# Changing a nanobody against an Adhaeribacter STAS/SEC14 domain

The target was a STAS/SEC14 domain-containing protein from Adhaeribacter, or possibly one domain of it.

Target sequence: MSYKLNLTLVYSSEFIKIEADREQDYLLATWLQQPTSATFREQLQWVTDYALANHINKALFDIRERAYLEVVDQNWLMREIMPLFKENNLRFAYLISKTTLAAMDIFRIQAAVEANMPGKNQMELNTFLNKDEAINWLMQTR

Starting nanobody: QVQLVESGGGLVQAEGSLRLSCLVSGDTIEKAIVGWYRQAPGKQREFVARILRTGNIQYADSVRGRFTISKDNSKKTLYLQMGSLQPEDTAVYYCRLISRRAYWGQGTQVTVSS

The site comprised helical target residues A38, R41, Q45, D49, L52, A53, R79, E80, P83 and L84, plus loop residues H55 and E87. Numbering ran sequentially along each chain, not by an antibody scheme. Every structure and binding outcome here was computed, not measured.

Each candidate was made from the best design so far, called the template. Residues belong to the nanobody unless marked as the target's.

## 1. T54A, N56F

In CDR2, T54 and N56 both touched and hydrogen-bonded to target E87. The variant was predicted to engage the target far less strongly than the template did, and had no reliable pose. Neither new side chain can donate a hydrogen bond, which probably left the carboxylate short of partners.

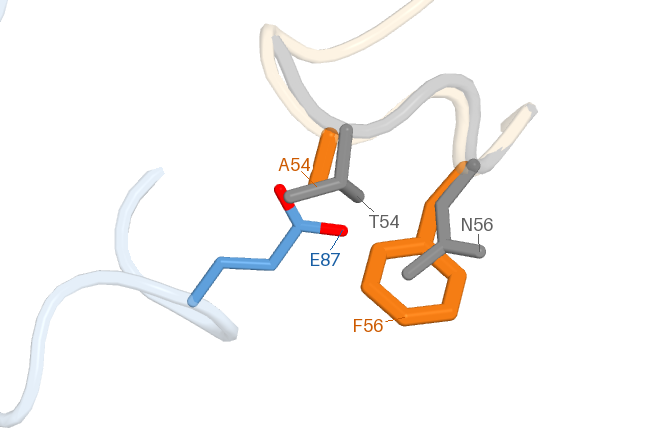
T54A and N56F overlaid on the template's pose near target E87, with old side chains gray, new ones orange and target residues blue. In every panel, a dashed line is a polar contact in that particular model; the text goes by what most predictions agree on, which may be fewer bonds.

## 2. R50Y, R96H, S99W

R50 in CDR2 lay against target L84. In CDR3, R96 formed a salt bridge with target D49, and S99 grazed target A53. In this variant, the modelled bond with the target was much weaker than in the template. Its placement was uncertain. Histidine is short and mostly neutral, so it may have broken the salt bridge, though either aromatic elsewhere could also have interfered.

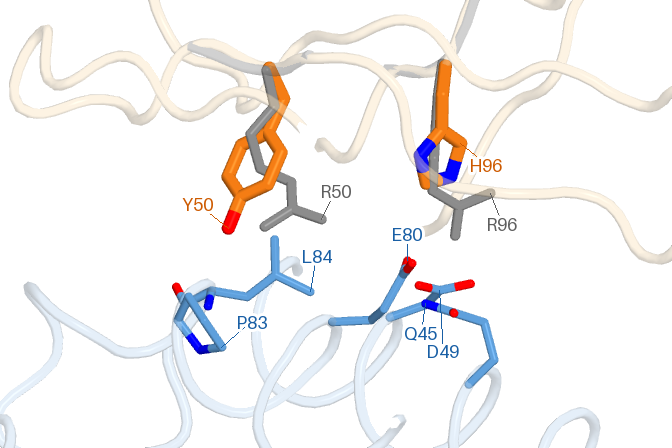
R50Y and R96H overlaid on the template's pose, with target Q45, D49, E80, P83 and L84.

## 3. I33G, R50A, R100F

I33 in CDR1 rested on target L52, R50 met target L84, and R100 in CDR3 brushed target A53. The model said these changes greatly weakened the interface, leaving no dependable arrangement. Glycine and alanine plausibly removed the carbon surface that had covered the target leucines. The part played by F100 could not be separated.

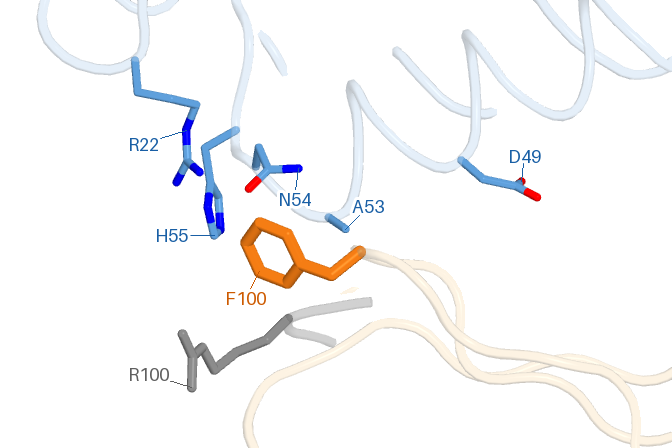
R100F overlaid on the template's pose, with target R22, D49, A53, N54 and H55.

## 4. R50Y, T54H, R96N

The original residues contacted target L84, E87 and D49, respectively. This candidate was expected to engage the target far more weakly than the template, and it did not dock convincingly. Asparagine cannot form a salt bridge, and histidine may have been too bulky to copy threonine's hydrogen bonding.

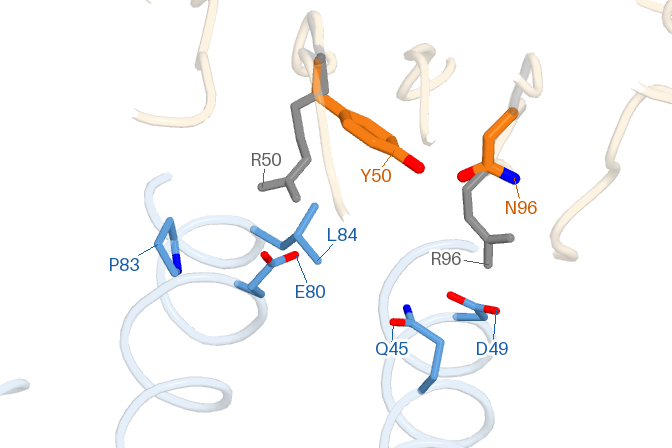
R50Y and R96N overlaid on the template's pose, with target Q45, D49, E80, P83 and L84.

## 5. V34I, Q58N, R101K

V34 in CDR1 had no steady target contact. Q58 in CDR2 leaned on target P83 and hydrogen-bonded to its backbone, while R101 in CDR3 skimmed target A53. Here the computed bond was much weaker than in the template, with no trustworthy pose. All were conservative changes, but asparagine is one carbon shorter than glutamine and may not have reached the backbone.

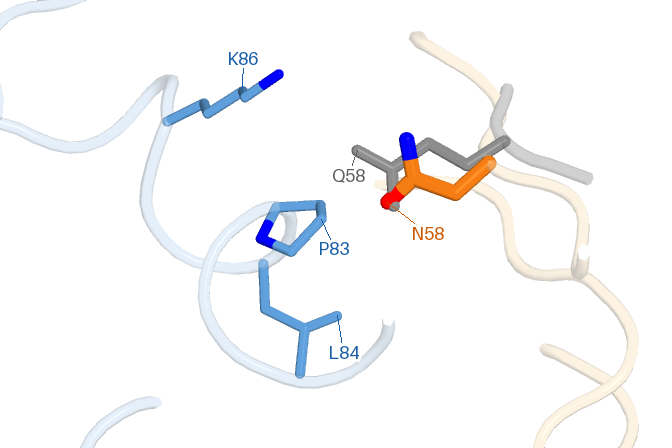
Q58N with target P83, L84 and K86.

## 6. R100K, R101G

Both CDR3 arginines made only glancing contact with target A53. The model said the pair of changes strengthened the interface, and this candidate became the template.

K100 and G101 still only grazed target A53, so their contacts did not explain the gain. Less bulk or greater flexibility might have helped the loop settle.

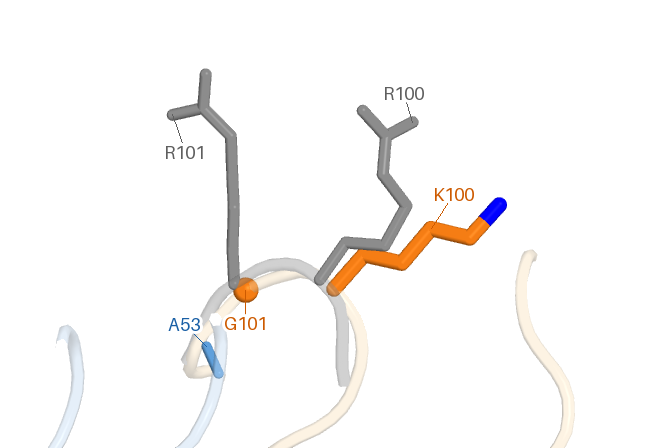
R100K and R101G with target A53.

## 7. I33L, R53D, R96E

I33 touched target L52. R53 in CDR2 hydrogen-bonded to that leucine's backbone and lay against target H55, and R96 paired with target D49. The variant was predicted to engage the target far less strongly than the template did. No credible pose emerged. Two charges were reversed on a face that met an acidic site, and repulsion between E96 and target D49 was a likely contributor.

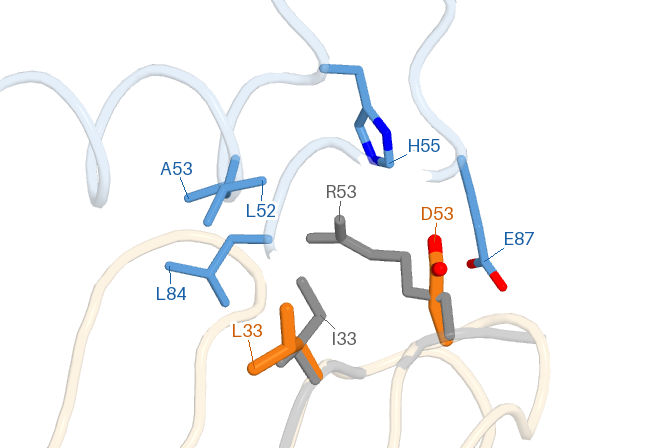
R53D and I33L overlaid on the template's pose, with target L52, A53, H55, L84 and E87.

## 8. I33T, R50G, R96P

I33 covered target L52, and R96 bridged to target D49. In this template, R50 hydrogen-bonded to the backbone of target E80 as well as touching target L84. The variant's modelled bond was far weaker than the template's, and its position was unresolved. It had lost nonpolar surface and both arginines, and proline may also have distorted the base of CDR3.

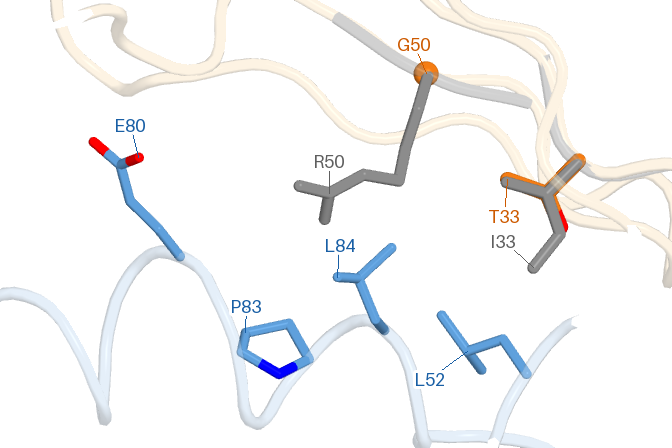
R50G and I33T overlaid on the template's pose, with target L52, E80, P83 and L84.

## 9. I33F, S99A

I33 sat against target L52, while S99 lay at the margin near target A53. The model said these changes sharply weakened the interface, and it could not place the nanobody reliably. Phenylalanine is hydrophobic too, so its size and shape may have been the difficulty, although S99A could also have disturbed CDR3.

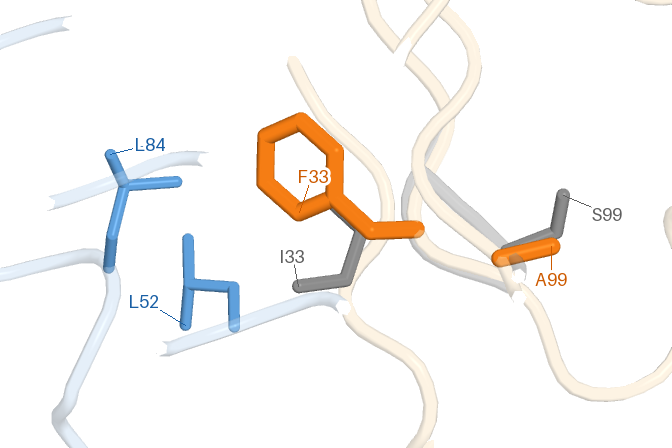
I33F and S99A overlaid on the template's pose, with target L52 and L84.

## 10. R50E, N56W

R50 contacted target L84 and the backbone of target E80, and N56 hydrogen-bonded to target E87. This candidate was expected to engage the target much less strongly than the template, and it lacked a convincing pose. Glutamate probably sat poorly near target E80 and E87, and tryptophan was a bulky substitute for a small amide.

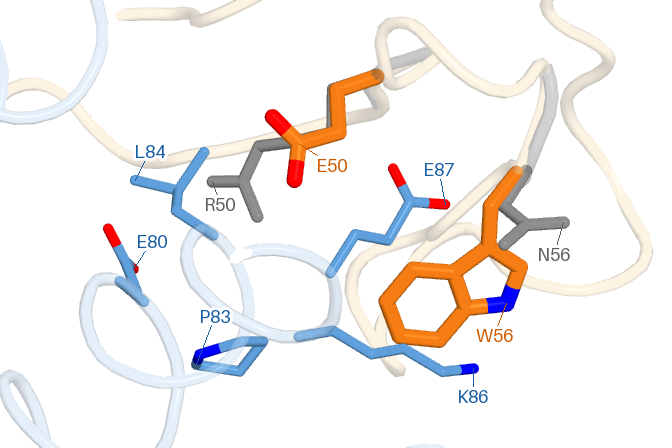
R50E and N56W overlaid on the template's pose, with target E80, P83, L84, K86 and E87.

## 11. R50K, T54S, N56D

R50 reached target E80 and L84, while T54 and N56 hydrogen-bonded to target E87. In this variant, the predicted bond was far weaker than in the template, and the docking was uncertain. Aspartate replaced a hydrogen-bond donor with a negative charge facing another carboxylate, which could have sufficed. The two milder changes were not tested separately.

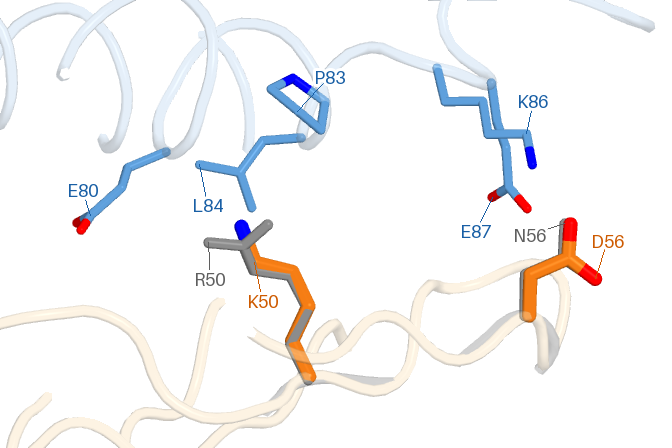
R50K and N56D overlaid on the template's pose, with target E80, P83, L84, K86 and E87.

## 12. N56D, I98A, G101N

N56 bonded to target E87. In CDR3, I98 nestled against target L52 and A53, and G101 just reached target A53. The model said the changes greatly weakened the interface, with no dependable pose. Aspartate again risked repulsion, and alanine probably left the target's nonpolar patch poorly covered.

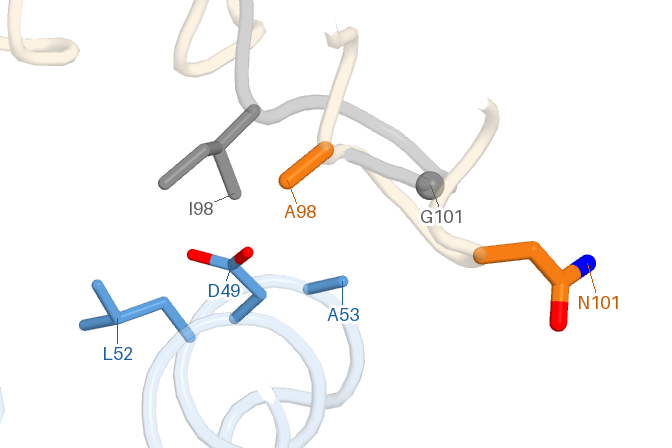
I98A and G101N with target D49, L52 and A53.

## 13. L52S, I57L, R96K

In CDR2, the nanobody's own L52 pressed against target E87, and I57 had no steady target contact. R96 formed the salt bridge with target D49. The variant was predicted to engage the target far more strongly than the template did, and it became the new template.

S52 hydrogen-bonded to target E87, K96 kept the salt bridge, and L57 still made no steady contact. Q58 switched its hydrogen bond from the backbone of target P83 to that of target R79, and I98 gained contact with target D49. Hydrogen bonds from framework Q44 to target R41 and from the F47 backbone to target E80 were lost.

Replacing a greasy side chain with a hydroxyl beside a carboxylate was the most plausible source of the gain, but no candidate isolated it.

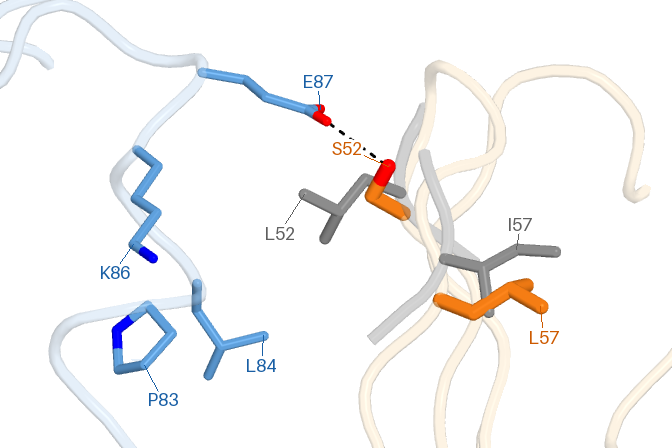
L52S and I57L with target P83, L84, K86 and E87.

## 14. Q58P, I98L

Q58 touched target P83 and hydrogen-bonded to the backbone of target R79, while I98 lay across target D49, L52 and A53. The variant's computed bond was much weaker than the template's, and no reliable pose was found. Proline cannot donate that hydrogen bond and may have bent the strand. Leucine's different branching might also have spoiled the fit.

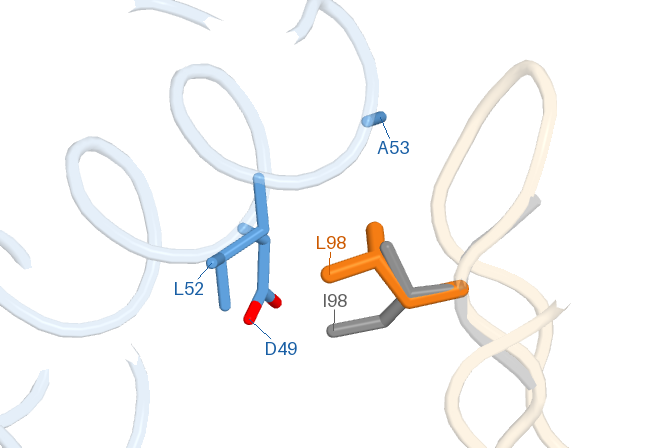
I98L overlaid on the template's pose, with target D49, L52 and A53.

## 15. S52N, R53L, Q58R

S52 hydrogen-bonded to target E87, R53 to the backbone of target L52, and Q58 to the backbone of target R79. The model said these changes severely weakened the interface, leaving the placement in doubt. Leucine has no side-chain donor, and the larger asparagine and arginine may not have matched the geometry of the bonds they replaced.

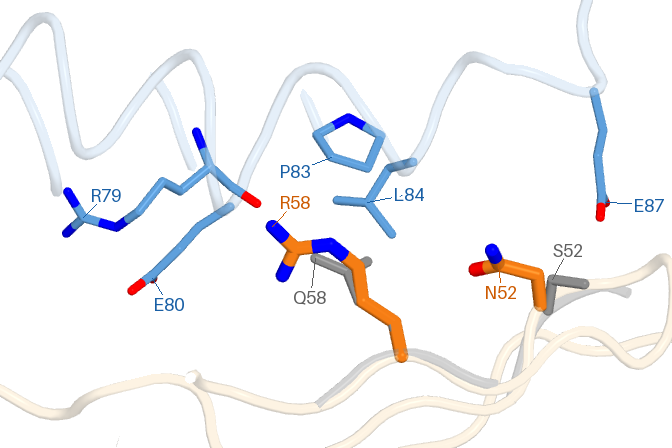
Q58R and S52N overlaid on the template's pose, with target R79, E80, P83, L84 and E87.

## The final design

Candidate 13 was the best overall, carrying L52S, I57L, R96K, R100K and R101G. It was predicted to bind far better than the starting nanobody, with moderate confidence in the modelled interface.

Final sequence: QVQLVESGGGLVQAEGSLRLSCLVSGDTIEKAIVGWYRQAPGKQREFVARISRTGNLQYADSVRGRFTISKDNSKKTLYLQMGSLQPEDTAVYYCKLISKGAYWGQGTQVTVSS

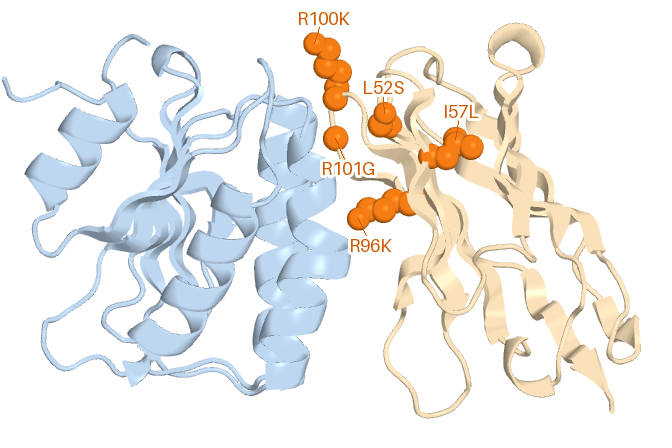
The final complex, with the target pale blue, the nanobody pale orange and side chains that differ from the start as orange spheres.

## What this target wants from a binder

Changes always came in groups, so preferences at single positions remain inferences. The predictions favored small, neutral hydrogen-bond donors around target E87 (S52, T54 and N56) and a positive side chain, lysine or arginine, at position 96 opposite target D49.

They also favored isoleucine at 33 and 98 to cover the patch around target L52. R50, R53 and Q58 hydrogen-bonded to the target backbone, with R50 and Q58 also covering target L84 and P83. Framework Q44 and F47 rested against target A38 and E80, and A102 touched target D49. At the edge of CDR3, K100 with G101 was preferred to two arginines.

The predictions argued against acidic residues facing target D49, E80 or E87, against large aromatics in place of compact contact residues, and against trimming the isoleucines or removing the donors that reached the target backbone.